Q: The target is a Sel1 repeat family protein from Erysipelotrichaceae: MEESIKDQFLRTYRRESSFLDSIKQKAALGDENAMYQLGLCYYYGNYGVPKNNKTAFDWFIKAANLGHMIAQYYTGYCFEKSIGVPRNAVQRAKYYGLAAQQGFMNAQYEMGYLYEYGIGIEKDEKKLRKCFN

The starting minibinder is: SEKEKEILKEKKEHIDEYIELAQEFIDIIKKIKEEKGEDDEEIKKILKKFKEMRKEMKKLRKKLKDQADYEKFLKLLKKKFKAIDKLGEILQ

Predicted complex (target, then binder):
């Protein structure tokens, strides 16, 4: 019945880390939200994993290709800022476009800019107006 | 969208769990303080840090609206992990 302070610390520490174990398990089963959350874990270096942009990008793009809206935005962002992958304007526009089509406001904003200046995609005044309506 | 509402619910639950865990660490630190004495500056400093982090998590939870708010929580978790490591060293 008596729990030492050290034992209480170890139990609480394991609970702190249990979220990571859960999302690893779900990602292995193909859950795109879990893949997105793993991408975030490596992007920020959470739960004791070292920050790793390449690993973060790999998880983001896996989730993005399964249709995860926020992961599609992060994948476009990775191509824009060279996070774990070389910069690529065409891929930036592709993935921001996918997120924008799903209604993600941040991606719609980005697509407006890309259509206005023809970055990675042909200039398109009609689609530019759709991004801001 | 219904999908965005579901994602927001999961984020709220995630933050709520970690607010509870922050309190559990605070309770542990208070027990260490009782054993080592009220004058230990290292213990007072780490207790203050955990209380501040818990307060910050509660503020983020209350105003959680978008991905940027959730990302602030994720950055705080990294800071919290470092503080937990320090607490583990004190217990050695």
């Amino acid at each position: 019945m008596e729990e030492s302070i050290k034992d209480q610390f170890l139990r609480t520490y394991r609970r702190e880390s249990s979220f990571l174990d859960s999302i690893k398990q779900k990602a292995a089963l193909g859950d795109e939200n879990a893949m997105y959350q793993l991408g975030l874990c490596y992007y920020y270096g959470n739960y004791g994993v070292p920050k790793n942009n390449k690993t973060a990008f790999d998880w983001f793009i896996k989730a993005a290709n399964l249709g995860h809206m926020i992961a599609q935005y992060y994948t476009g962002y990775c191509f824009e800022k060279s996070i774990g992958v070389p910069r690529n304007a065409v891929q930036r526009a592709k993935y921001y476009g996918l997120a924008a089509q799903q209604g993600f406001m941040n991606a719609q904003y980005e697509m407006g800019y890309l259509y206005e200046y023809g970055i990675g995609i042909e200039k398109d005044e009609k689609k530019l107006r759709k991004c801001f309506n | 969208s219904e999908k965005e509402k579901e994602i927001l619910k999961e984020k709220k639950e995630h933050i709520d769990e970690y607010i509870e865990l922050a309190q559990e660490f605070i309770d542990i630190i208070k027990k260490i303080k009782e054993e080592k004495g009220e004058d230990d500056e290292e213990i007072k400093k780490i207790l203050k840090k955990f209380k501040e982090m818990r307060k910050e998590m509660k503020k983020l939870r209350k105003k959680l609206k978008d991905q940027a708010d959730y990302e602030k929580f994720l950055k705080l978790l990294k800071k919290k992990f470092k503080a937990i490591d320090k607490l583990g060293e004190i217990l050695q």

All structures and binding effects here are computed predictions, not measurements.

Suppose E24R and K75L are introduced into the binder. What happens to its binding?

A: It is predicted to weaken sharply. Binder E24 forms a salt bridge with target R15, whereas R24 lies against target T12 and brings positive charge near R11 and R15. Binder position 75 touches target Y44 either way. Repulsion is the likelier cause, though the edits come together.

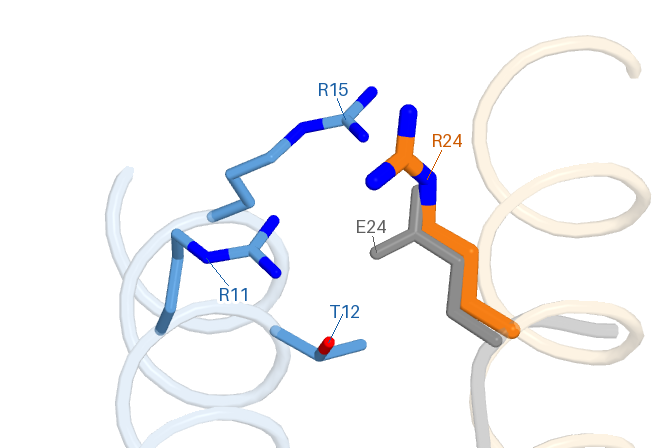
E24R is shown with target R11, T12 and R15, the old side chain in gray, the new in orange and the target's in blue. Only one of the repeated predictions is pictured each time, with dashes for its possible hydrogen bonds; the text follows the consensus of the predictions, so the two can differ.

Q: True or false: relative to the incumbent, still the starting design, E10L and E35A would favor binding.

A: False; they are expected to disfavor it strongly. Binder E10 hydrogen-bonds to target N33, which a leucine side chain cannot do, and L10 instead meets target A28 and W59 in a shifted pose. Binder A35 loses target I5, and binder H14 leaves target F19 and Y47. The new contacts apparently fail to replace the old.

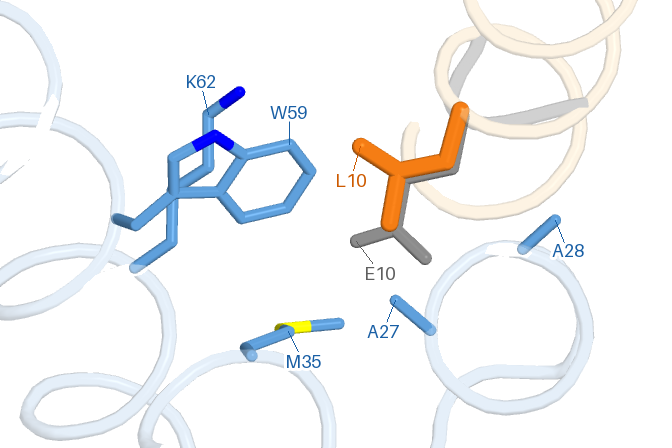
E10L is shown with target A28 and W59, the old binder laid onto the new pose.

Q: After E4Q and I84N, how well does this binder bind?

A: Probably far less well. Binder E4 only grazes target M69 and F104, but I84, in helix 3, nestles against target F9, Y13 and E16. A polar asparagine plausibly suits that largely aromatic patch poorly, although the mutant cannot be placed reliably enough to tell.

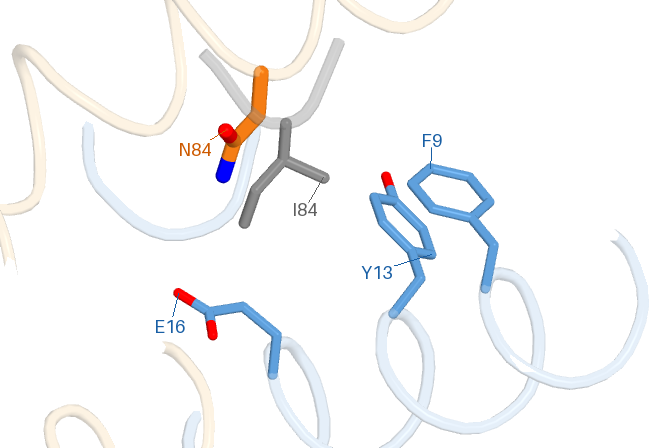
I84N is shown with target F9, Y13 and E16, the mutant laid onto the earlier pose.

Q: True or false: with E35K and K80A, the binder no longer binds as well as the incumbent.

A: True; predicted binding is much weaker. One edit reverses the charge of binder E35, beside target I5, and the other removes the lysine that forms a salt bridge with target E16. Either could matter, and the mutant's position on the target is uncertain.

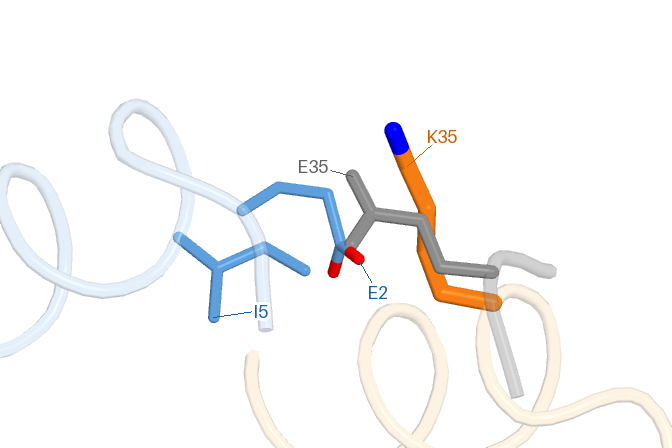
E35K is shown with target E2 and I5.

Q: Suppose the binder takes F25Y and K80L. What happens?

A: Binding likely falls steeply, and no dependable pose emerges. Binder F25 rests against target F9, T12 and E16, where an added hydroxyl may be hard to accommodate. Binder L80 also lacks the charge to pair with target E16, so the blame cannot be assigned.

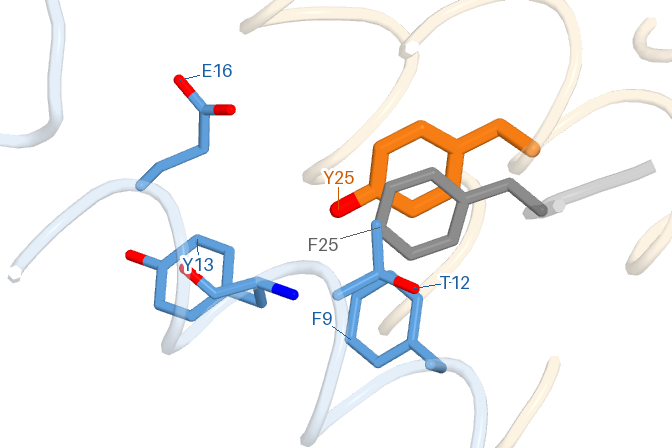
F25Y is shown with target F9, T12, Y13 and E16.

Q: True or false: H14S and L74I would improve on the incumbent's binding.

A: False; modelled binding weakens. Binder H14 contacts target F19 and hydrogen-bonds to Y47, while the shorter serine merely brushes F19. Binder I74 keeps target Y44 and the backbone hydrogen bond to N46, but loses target L40. Both edits thin the interface, which may explain the decline.

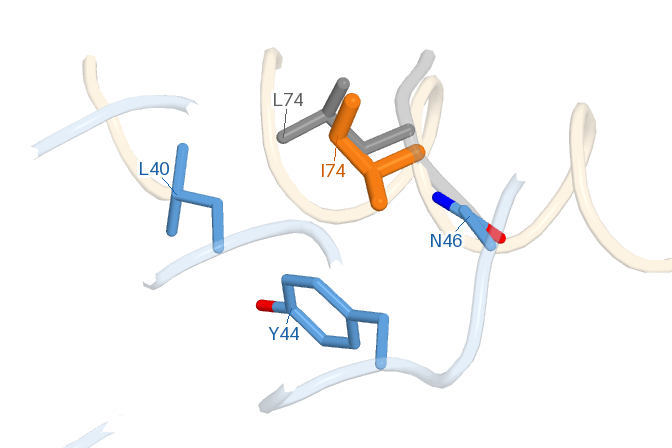
L74I is shown with target L40, Y44 and N46.

Q: After Y70Q and F81Q, how well does it bind?

A: Probably about as well as before, and the incumbent stays. Binder position 70 loses a faint contact with target L40. Binder F81 lies against target Y13, Y47 and G48, whereas Q81 only skims Y13 and E16. Elsewhere, contacts with target I70 and N33 disappear, while binder H14 and L74 settle against target Y47 and N46, respectively, perhaps compensating.

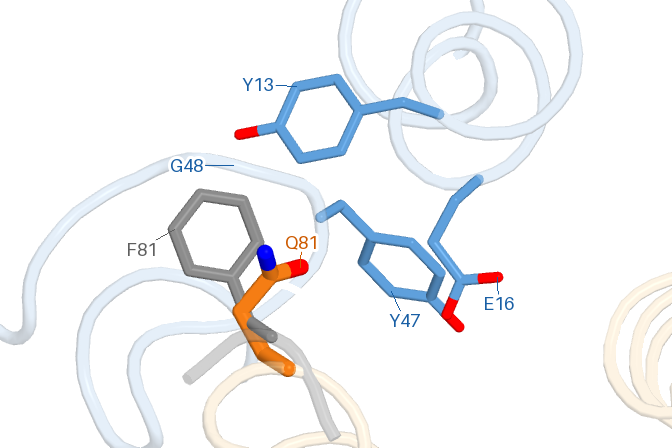
F81Q is shown with target Y13, E16, Y47 and G48.

Q: True or false: with I32L and L64F, binding falls short of the incumbent's.

A: False; it is predicted to improve, and this mutant becomes the incumbent. Binder L32 touches target I5 less than isoleucine does, and loop position 64 has no lasting target contact with either side chain. Binder L74 gains packing against target N46, while binder I28 loses target F9. These contacts do not explain the gain.

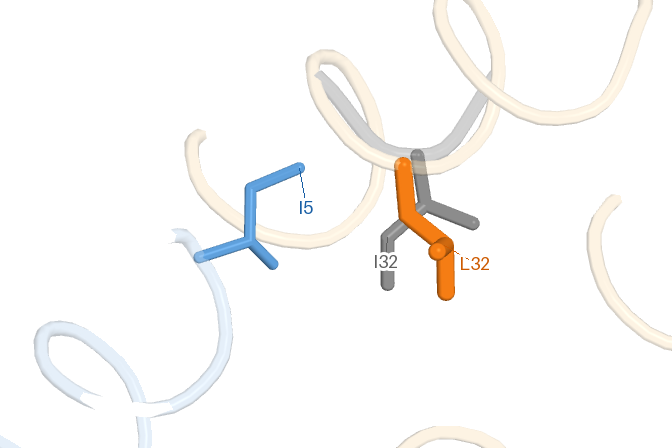
I32L is shown with target I5.

Q: Suppose H14L and K80R are added to this new incumbent. What happens?

A: Binding would probably weaken. Binder L14 still meets target F19 but cannot supply histidine's hydrogen bond to Y47. Binder R80 preserves the salt bridge with target E16, though with less packing. Both replacements of H14 lose the same hydrogen bond, suggesting that it matters, but neither appears alone.

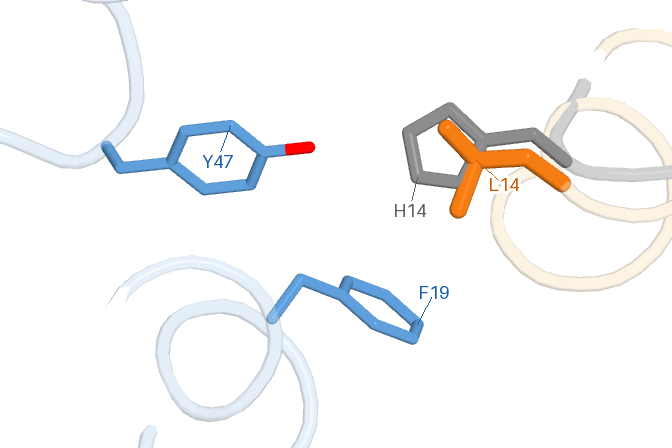
H14L is shown with target F19 and Y47.

Q: True or false: relative to the incumbent, L77F and F81H would favor binding.

A: False; computed binding is far poorer. Binder F77 keeps target Y47 and adds N46. Binder position 81 also keeps target Y47 but trades E16 for G48, and binder F25 and K80 lose packing against that glutamate. Since the mutant with F81Q holds steady, losing this phenylalanine seems an incomplete explanation; crowding by F77 is possible.

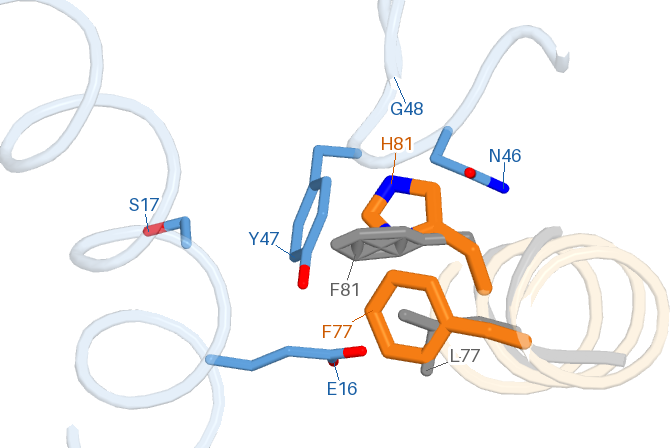
F81H and L77F are shown with target E16, N46, Y47 and G48.

Q: After E4Q and E35D, how well does the binder bind?

A: Probably much less well. Binder position 4 moves from target F104 to M69, and nearby K3 and I7 lose target Q102 and I70, respectively. Binder D35 retains both its charge and the contact with target I5. The start of helix 1 may loosen, though the drop is large for such conservative edits.

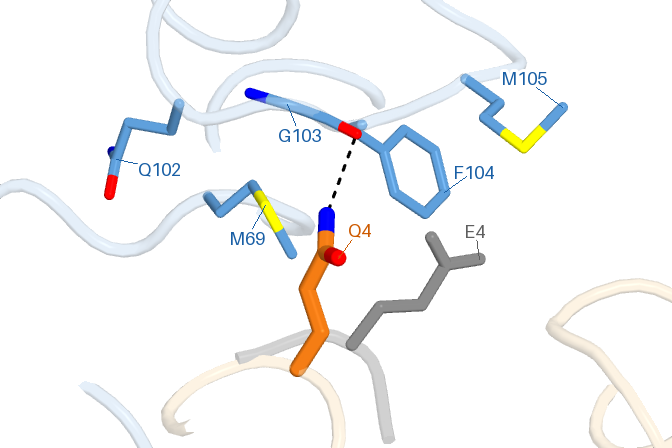
E4Q is shown with target M69, Q102 and F104.

Q: True or false: with I28L and E71S, the binder no longer matches the incumbent.

A: True, by a wide predicted margin. Binder L28 adds target I5 and F9 to the existing contact with Q8. Binder E71 hydrogen-bonds to target Y44 and Y74 and leans on Y44, but serine keeps only the bond to Y44. Glutamate's reach may be worth more than leucine's extra packing.

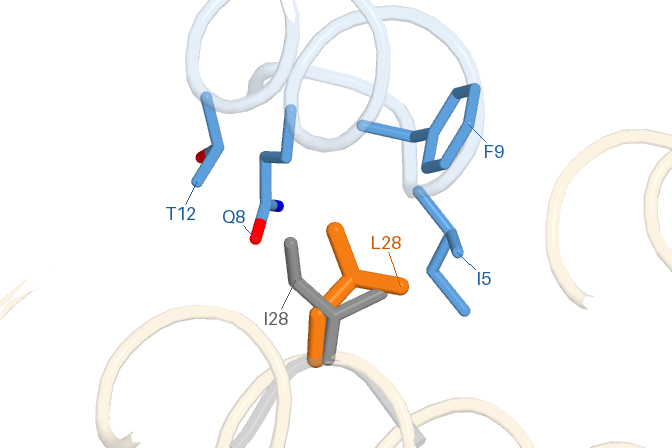
I28L is shown with target I5, Q8, F9 and T12.

Q: Suppose Q67L and F81L are introduced. What happens to binding?

A: It likely weakens. Binder Q67 hydrogen-bonds to target Y36 and Y74; leucine gives up those bonds and sits against I70 and F104. Binder L81 loses the ring's contacts with target E16 and Y47 and hardly reaches Y13 and G48. The tyrosine hydroxyls may prefer a polar partner at 67, though either edit could be responsible.

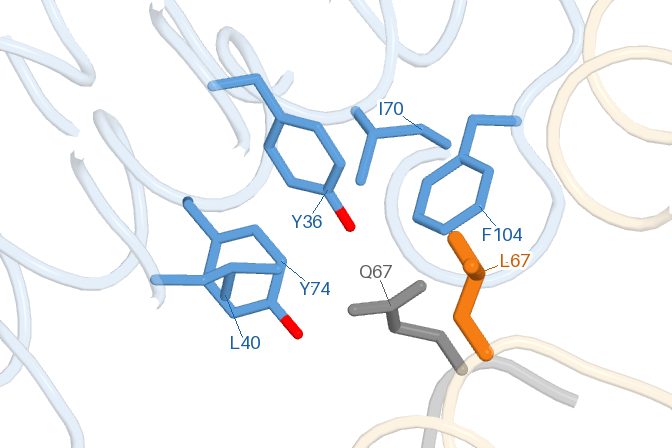
Q67L is shown with target Y36, I70, Y74 and F104.

Q: True or false: E24A and L74I would favor binding over the incumbent.

A: False; a large loss is expected, with no trustworthy pose. Binder A24 cannot form the salt bridge with target R15, and L74I reshapes a side chain fitted against target L40, Y44 and N46. The earlier mutant with L74I suffers less, which hints that the salt bridge matters, although the other edits differ.

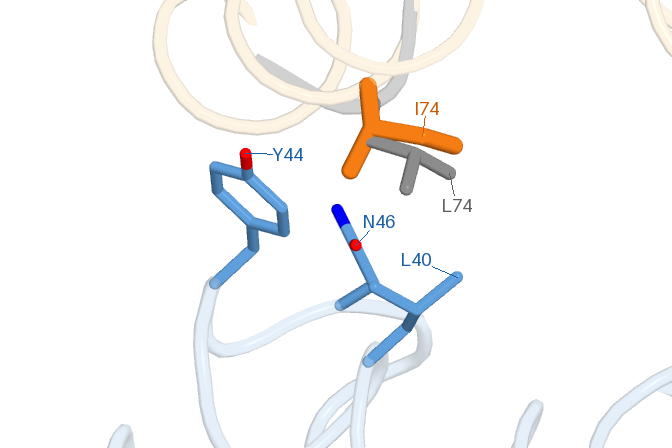
L74I is shown with target L40, Y44 and N46, the mutant laid onto the earlier pose.

Q: After D85E alone, how well does it bind?

A: Probably better than before, so the edit joins the incumbent. Binder D85 just grazes target Y13, and E85 has no persistent target contact. Elsewhere, binder Y70 gains a hydrogen bond and packing with target Q37, and binder Y18 meets target F19, while L74 loses packing against target N46. The benefit may be indirect, perhaps because glutamate favors a helix more than aspartate does.

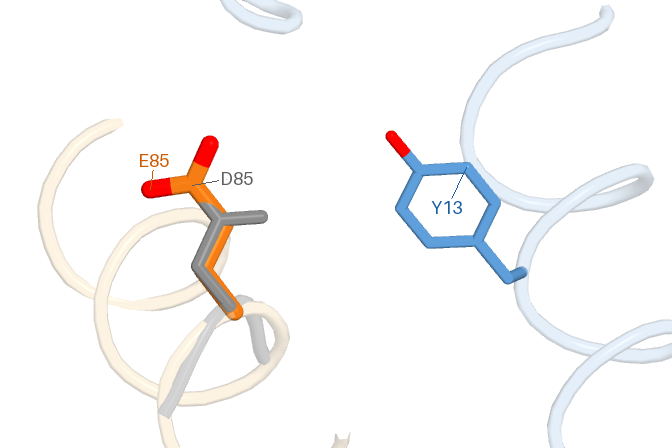
D85E is shown with target Y13.

Q: True or false: with Y18E and Q67E, the binder no longer binds as well as that incumbent.

A: False; it is predicted to bind better, and both edits stay. Binder E67 keeps glutamine's contacts with target Y36 and I70 and adds a hydrogen bond and packing with Y74. Binder E18 gives up tyrosine's contacts with target E16 and F19 but hydrogen-bonds to Y47, despite sitting near the like charge of E16. Binder K11 also gains a hydrogen bond to target Y36. Carboxylates accept hydrogen bonds well from tyrosines, which may explain the gain, but neither edit can be credited alone.

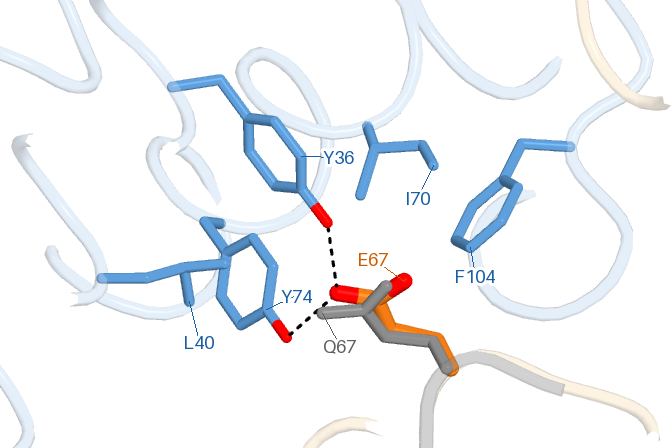
Q67E is shown with target Y36, I70 and Y74.

Q: Which design is best overall?

A: The one carrying Y18E, I32L, L64F, Q67E and D85E, predicted to bind far better than the start, with a confidently modelled interface: SEKEKEILKEKKEHIDEEIELAQEFIDIIKKLKEEKGEDDEEIKKILKKFKEMRKEMKKLRKKFKDEADYEKFLKLLKKKFKAIEKLGEILQ

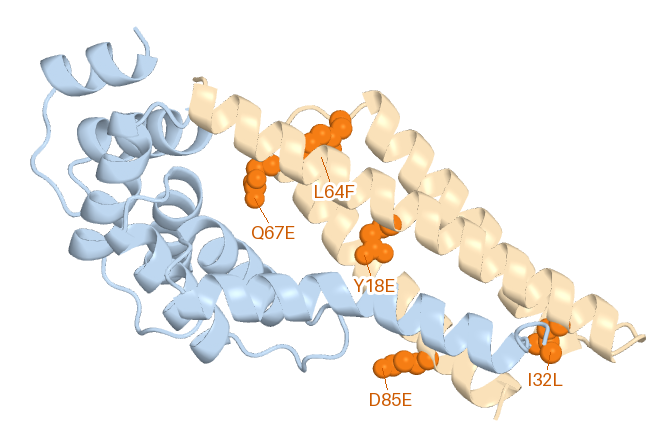
The final complex is shown with the target pale blue, the binder pale orange and the side chains that differ from the start as orange spheres.

Q: What does this target want from a binder?

A: The predictions favor nonpolar packing and well-placed polar groups along helices 1 and 3, though paired edits leave most individual roles inferred. Hydrophobic binder F25, I28, I84, L87 and L91 cover the patch around target F9, while binder L74 and L77 meet target L40, Y44 and Y47. Binder E20 and E24 complement target R15, and binder K80 complements target E16. The target's Y36, Y47 and Y74 appear to want hydrogen-bonding partners with enough reach, supplied by binder K11, H14, E18, E67 and E71. The predictions also favor binder E85 and the L32 and F64 pair, despite little direct contact.

They argue against removing or reversing the charge at binder 24, putting a polar residue at 84, shortening 71 or stripping hydrogen bonds from 10, 14 and 67. Even conservative swaps at 4, 35, 74 and 80 appear only in mutants with weaker predicted binding, so those residues are best kept.